# Interface edits in a minibinder against a leucine-rich repeat variant

The starting design was a 92-residue minibinder that lay across the helices and loops of its target, a leucine-rich repeat variant.

Target sequence: MITSADEFKRLRTSDDLDEQDRATHEPADEQVWLEVVARFPELRSWVARNKTVPLSILRLLAADPDPDVRSEVAMKRKLDRALFEALADDPDPGVRRRLIWNRQTPADLLARLATDPLLAADAAERMRATAD

Starting binder sequence: FKNFLKYFEDFSNAALEIAGFFLQNKDKLLGLPAKEIVDIIMKEFPKFFSDKAIKKLREKFDGAGKVTNEKDAIEFLTAIDEILKDEYEDDQ

A model of the two together, with the target as the first chain:
Amino acid sequence: MITSADEFKRLRTSDDLDEQDRATHEPADEQVWLEVVARFPELRSWVARNKTVPLSILRLLAADPDPDVRSEVAMKRKLDRALFEALADDPDPGVRRRLIWNRQTPADLLARLATDPLLAADAAERMRATAD
Amino acid sequence: FKNFLKYFEDFSNAALEIAGFFLQNKDKLLGLPAKEIVDIIMKEFPKFFSDKAIKKLREKFDGAGKVTNEKDAIEFLTAIDEILKDEYEDDQ
């Protein structure tokens, strides 16, 4: 378990790949994640990448000004409907594209995303995969 | 390549998007050594790959043969997913 924001930063920025791996796999209390988000904006995408990060933190990061952070949230499988809707309306087409390839994206939102000409190639391939 | 993406039902979301990219570009990717296709994929999706994933992919595909057909492509993408799934699959 990661017990402080400083520990997460040390692990994530270490030259030791095993320590970087701990930052990806280990849980932390929500308060630790909130402190990382507040103190280390450059690490927010890595917070979203953590395999155990709670939905409350993902909801916070879905509103982040950096589309790379929001794209990382859009790749998560454990999003709720409200988050899927918010990300489907994201102004960045890269964020919206992540949802096309997210296996958990609800079918009605996938169909809506497919009407966007910027996403047509991704949508065509994704819909071909679901054809019988 | 009909129903190609159905082989990847259990893939991580990152690996599924990579498989879609492969399919969209198969005419220019088929026939290349696996190493070169990995380099193309990492250039297209630079944020998908941690340092550990990059190291594993380069070791896996160093000296690997060409990806010439659907069977080769399935094996190639499955190996990519195995490396990425360790980092991208949410714990249940």

The binder's N-terminal loop and helix 1 faced the target's C-terminal portion, around W101, R103, E125 and A129. Binder loop residues K47 and F48 met the middle of the target, while helix 3 reached target D21. Helix 4 and the acidic binder tail lay along target R49, K51 and K76 to K78, all basic residues.

All structures and effects described here were computed, and none was confirmed by experiment. Each variant was made from, and compared with, the best design up to that point, called the reference. Edits always refer to binder residues.

## E17P

In helix 1, E17 formed a salt bridge with target R98 and rested against W101, close to the like-charged D122. Proline was predicted to be deleterious. It kept only the target W101 contact, and the loss probably reflected the missing salt bridge, proline's poor fit in helices, or both.

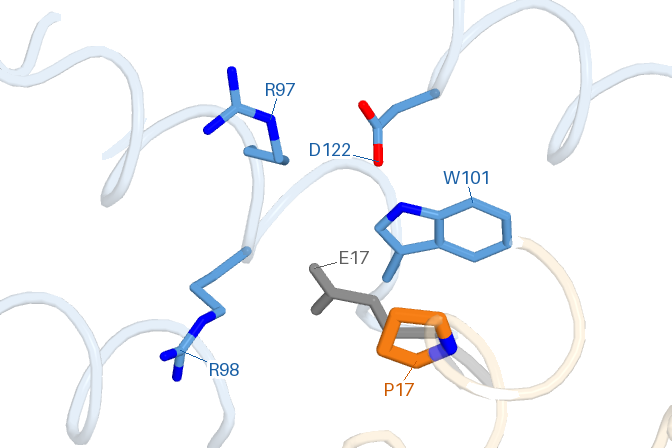
E17P beside target R97, R98, W101 and D122, with the old side chain gray, the new one orange and target residues blue. These views use one predicted model apiece and draw its polar contacts as dashes; the description keeps to bonds found in a majority of the models.

## Q24R

Q24, further along helix 1, lay against target E125. The edit to arginine was predicted to be neutral and was not kept. R24 exchanged that packing for a salt bridge with target D122, apparently an even trade.

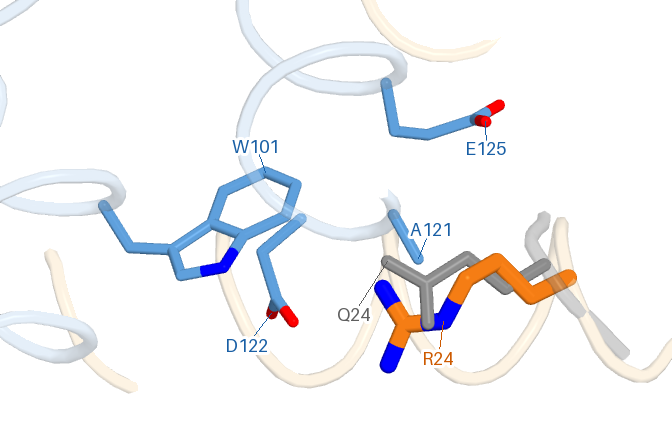
Q24R with target W101, A121, D122 and E125.

## N3G, F11L and Q92E

Among these loop residues, N3 grazed target A131 and D132, F11 grazed target R103, and Q92 had no consistent partner. Together the edits gave a predicted gain, and this variant became the reference.

G3 made a backbone-to-backbone hydrogen bond with target R128, and binder F4 and L5 did likewise with target A129. L5 also left target W101 and met T130, while binder L11 and E92 remained peripheral. Glycine's flexibility may have let the two backbones pair, although no variant isolated that edit.

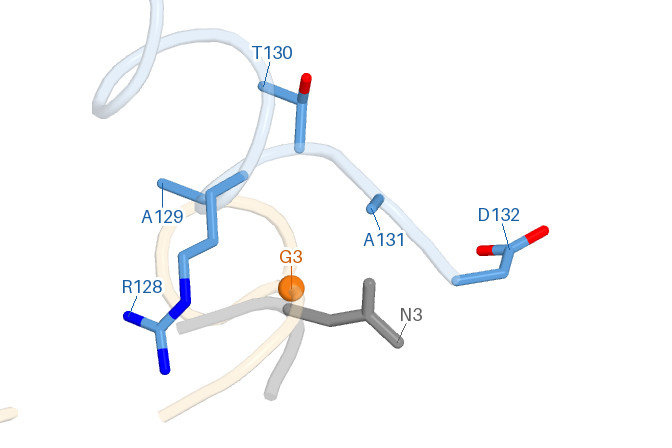
N3G with target R128 through D132.

## L23Y

Helix 1 residue L23 sat against target E125. Tyrosine brought a predicted loss. Y23 still touched that glutamate, but binder G3, F4 and L5 lost their backbone bonds to the target. The larger ring may have disturbed the neighbouring N-terminal pairing.

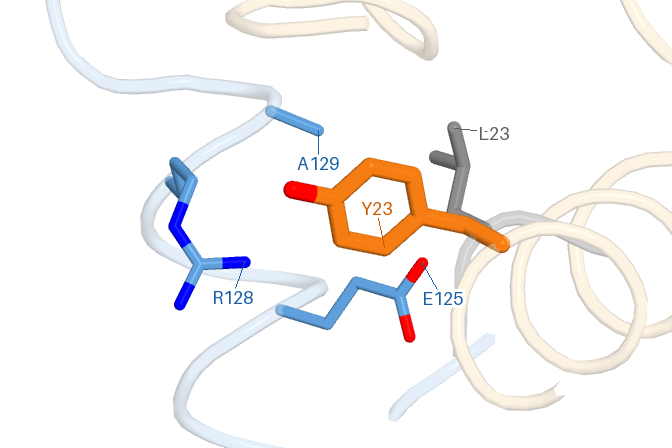
L23Y with target E125, R128 and A129.

## N13S, L23K and K47R

N13 in helix 1 hydrogen-bonded to target N102 and the backbones of M75 and R103. Binder L23 touched target E125, and loop residue K47 engaged target R49 and D68. The combination was predicted to be strongly deleterious.

S13 bonded to the target backbone at W101 and R103 but gave up M75 and N102. K23 formed a salt bridge with target E125 while approaching the positive R128, and the N-terminal backbone pairing disappeared. R47 kept the old contacts and added a hydrogen bond to target S45. Positions 13 and 23 were therefore the likelier causes.

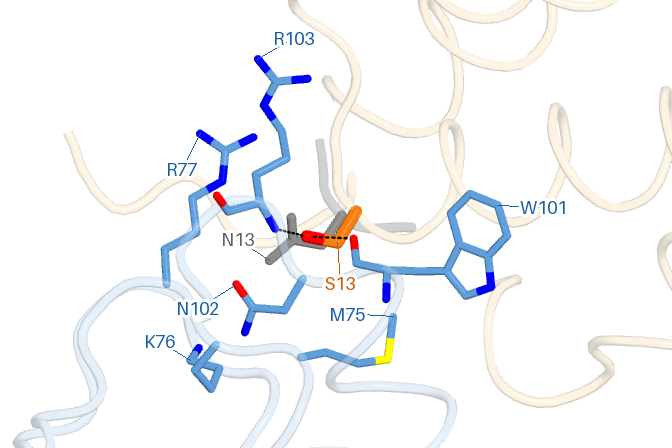
N13S with target M75, W101, N102 and R103.

## K52L, D86S and E89D

K52 in helix 3 formed a salt bridge with target D21. D86 in helix 4 sat near the same acid and bonded to target H25 and K51, while tail residue E89 engaged target K51 and R77. The predicted effect was neutral, so the reference stood.

L52 lay against target L17 and D21, S86 retained the backbone bonds, and D89 preserved the glutamate's contacts. New packing and reduced repulsion may have offset losing the salt bridge and binder G3's bond to target R128.

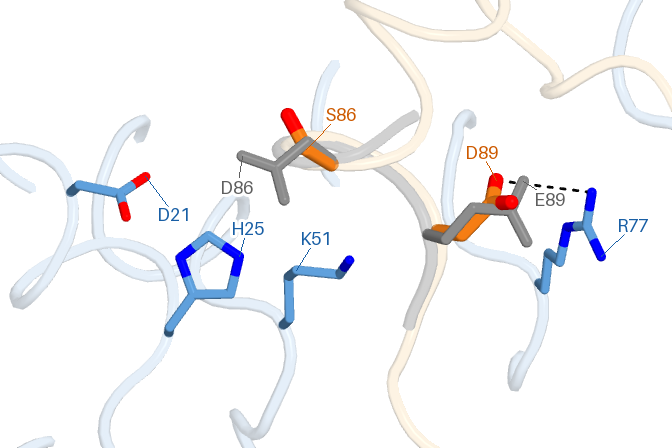
D86S and E89D with target D21, H25, K51 and R77.

## D90G

In the tail, D90 formed a salt bridge with target K76 and hydrogen-bonded to the backbones of R77 and K78. Glycine was neutral in the prediction and was not adopted. G90 only skimmed target K51 and R77, and binder D91 lost its salt bridge with target K51. The contacts did not explain this tolerance.

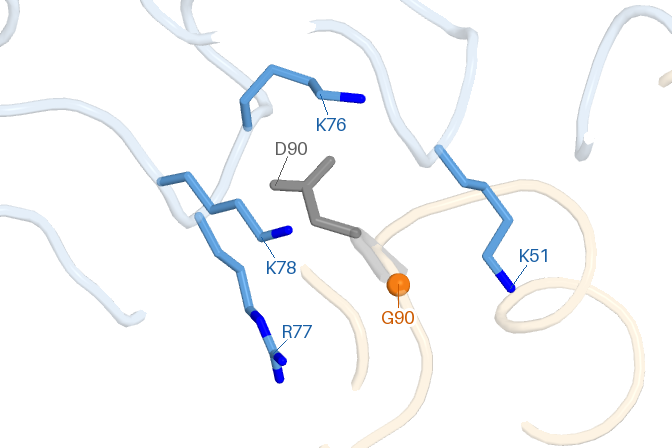
D90G with target K51, K76, R77 and K78.

## K52R

K52 reached from helix 3 to pair with target D21. Arginine was predicted to be beneficial and was carried into the new reference. R52 formed salt bridges with both D18 and D21 of the target and leaned on L17. Its broad guanidinium group probably spanned the neighbouring acids better than lysine's compact amine.

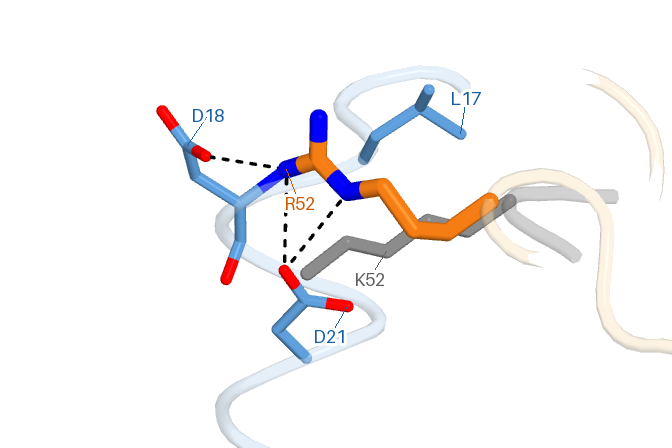
K52R with target L17, D18 and D21.

## L5F, L11A and F49M

L5 nestled against target A129 and T130, whereas fellow loop residues L11 and F49 only brushed target R103 and R49, respectively. A large predicted loss followed these edits.

F5 shifted onto target W101 and E125, still touching A129, and the N-terminal backbone pairing was lost. A11 gained a backbone hydrogen bond to target R77, and M49 had no lasting contact. The aromatic ring may have drawn the N-terminal loop out of position, though the other edits could have contributed.

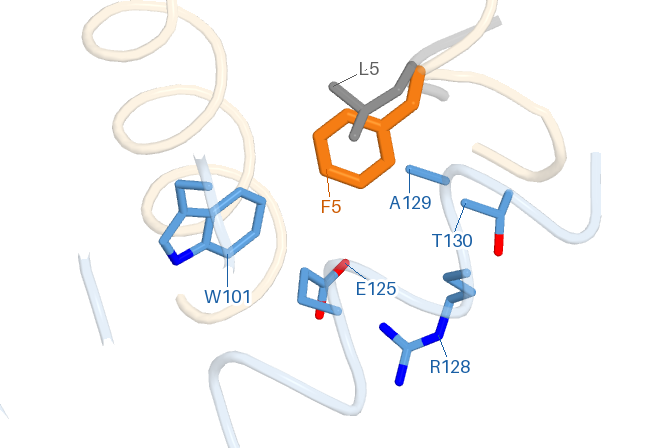
L5F with target W101, E125, R128, A129 and T130.

## K2E, L16V and D86F

Near the N-terminus, K2 touched target A131. L16 in helix 1 lay against target W101 and R103, and the backbone of D86 bonded to target H25 and K51. This variant was predicted to be neutral and was set aside. Those contacts all survived, and F86 added packing against target D21 and H25. Position 86 seemed to work mainly through its backbone.

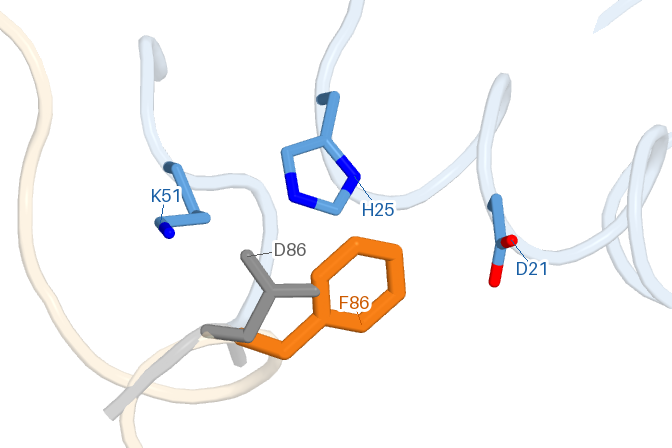
D86F with target D21, H25 and K51.

## L23Y with R52 present

In the reference carrying R52, L23 still rested on target E125. Here tyrosine was predicted to be deleterious. Y23 kept that contact, but binder G3 and F4 lost their backbone bonds and K2 left target A131. As before, extra bulk appeared to conflict with the N-terminal pairing.

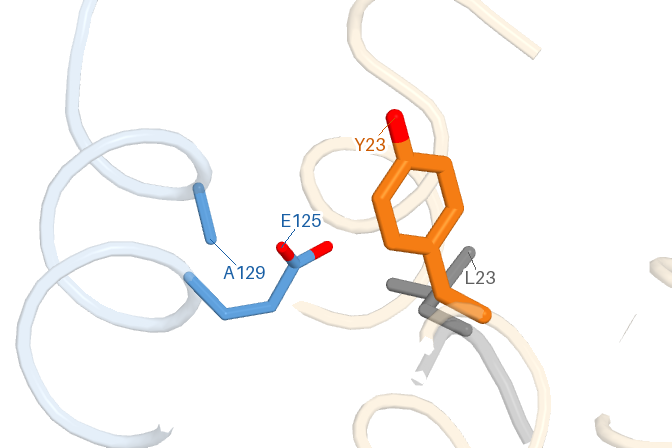
L23Y with target E125 and A129.

## K55V

K55 in helix 3 made only glancing contact with target L17. Valine had a neutral predicted effect, leaving the reference unchanged. V55 was equally marginal, suggesting that this position contributed little to the interface.

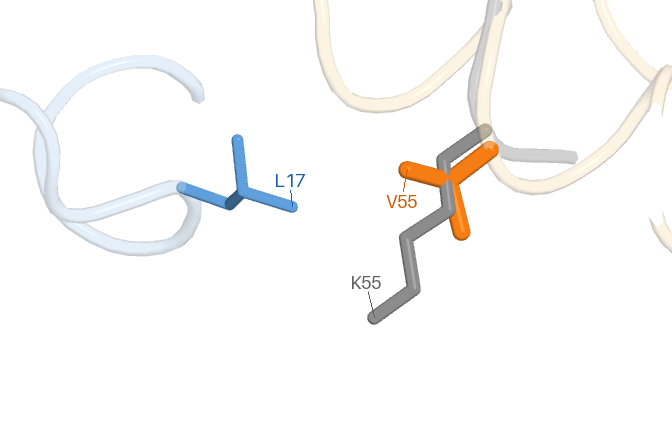
K55V with target L17.

## L5F, D10E and D86S

L5 contacted target A129 and T130, loop residue D10 formed salt bridges with target R77 and R103, and D86 bonded to target H25 and K51. The edits produced a predicted loss.

Of those target partners, F5 kept A129, E10 kept R103 and S86 kept K51. The N-terminal backbone pairing vanished, as in the earlier variant containing L5F. That pointed to phenylalanine as a cause without isolating it.

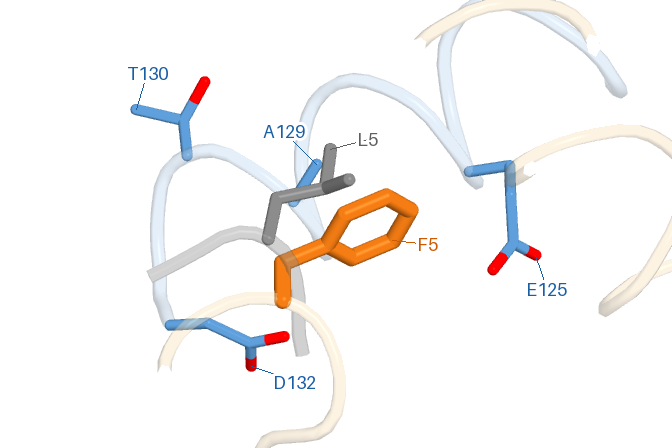
L5F with target E125, A129, T130 and D132.

## K2R, L23R and R52L

K2 touched target A131, L23 touched target E125, and R52 engaged target L17, D18 and D21. The predicted loss from changing them together was large.

R2 bonded to the backbone of target D132. R23 paired with target E125 but pressed against the like-charged R128, and the N-terminal backbone bonds were lost. L52 touched target L17 and D21 without salt bridges. Disruption at both ends of the interface probably added up.

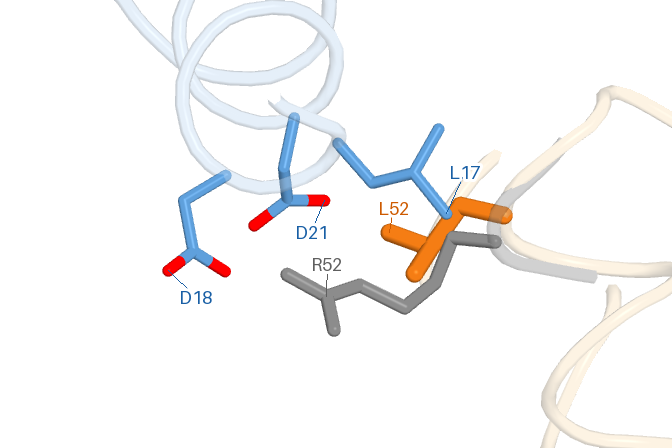
R52L with target L17, D18 and D21.

## K47R

K47 formed a salt bridge with target D68 and a backbone hydrogen bond to target R49. Alone, arginine was predicted to be neutral and was not retained. R47 preserved both interactions and added packing on target D68, which suggested that the earlier loss alongside N13S and L23K came from those edits.

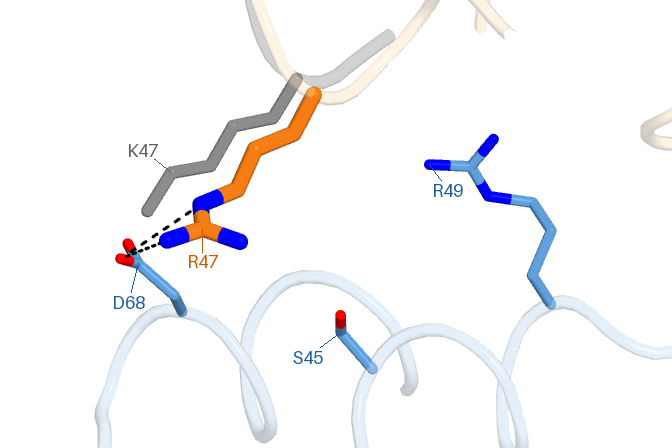
K47R with target S45, R49 and D68.

## N13P

N13 fitted against target M75 and N102, hydrogen-bonding to N102 and the backbones of M75 and R103. Proline was predicted to be strongly deleterious. P13 touched target M75 and R77 but made none of those bonds. Losing the amide was a likely cause, possibly compounded by strain in helix 1.

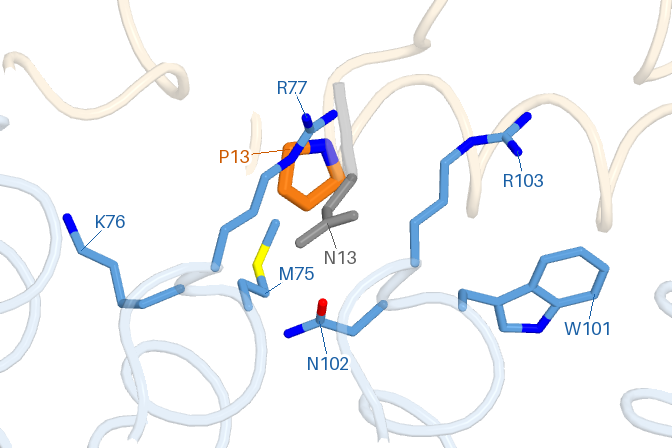
N13P with target M75, R77, N102 and R103.

## R52D

R52 lay on target L17 and paired with the acids D18 and D21. Reversing its charge led to a predicted loss. D52 gave up these contacts and sat close to target D21, presumably replacing attraction with repulsion.

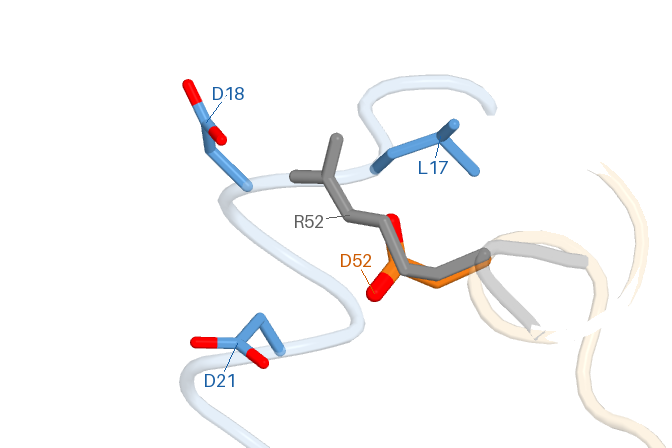
R52D with target L17, D18 and D21.

## N13I

The amide of N13 linked helix 1 to target M75, N102 and R103. With isoleucine, the predicted loss was large. I13 packed against target M75, R77 and N102 without hydrogen bonds, and binder K6 and D10 lost salt bridges with target D132 and R103, respectively. Nonpolar packing apparently could not replace asparagine's polar network.

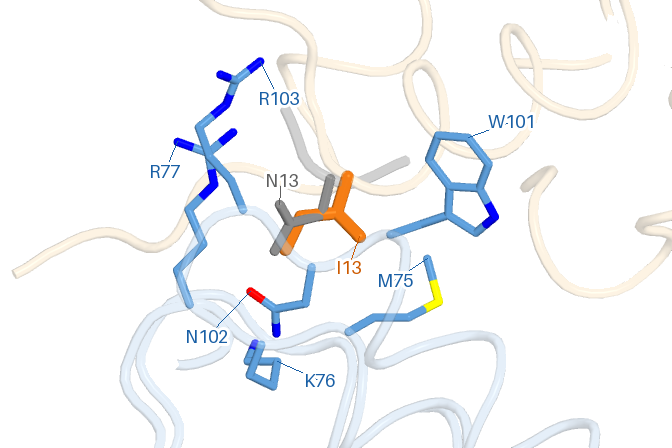
N13I with target M75, R77, N102 and R103.

## Final design: N3G, F11L, K52R and Q92E

The best design overall combined these four edits. It showed a predicted gain over the start, and its interface was modelled with confidence.

Final binder sequence: FKGFLKYFEDLSNAALEIAGFFLQNKDKLLGLPAKEIVDIIMKEFPKFFSDRAIKKLREKFDGAGKVTNEKDAIEFLTAIDEILKDEYEDDE

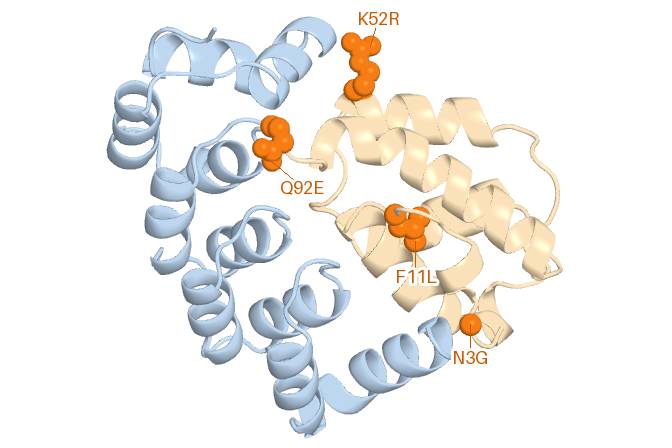
The final complex, with the target pale blue, the binder pale orange and side chains that differ from the start as orange spheres.

## What the target favored

The predictions favored asparagine at binder position 13, where its amide bonded to the target's loops, and arginine at 52, facing target D18 and D21. They also favored an N-terminal loop paired with the backbone of target R128 and A129, seen with glycine at 3 and leucines at 5 and 23. Every variant that lost binder F4's bond to target A129 was predicted to be deleterious.

Glutamate at 17, opposite target R98, was preferred to proline, the only alternative tried. Binder F48 and Y88 packed around target M75, and binder D91 paired with target K51, but none was edited. Position 47 accepted lysine or arginine, and 24, 55, 86 and 90 tolerated quite different side chains.

The predictions argued against proline at 13 or 17, isoleucine at 13, aspartate at 52 and tyrosine at 23. Serine at 13, phenylalanine at 5 and positive charge at 23 also looked unfavorable, though they were tried only alongside other edits.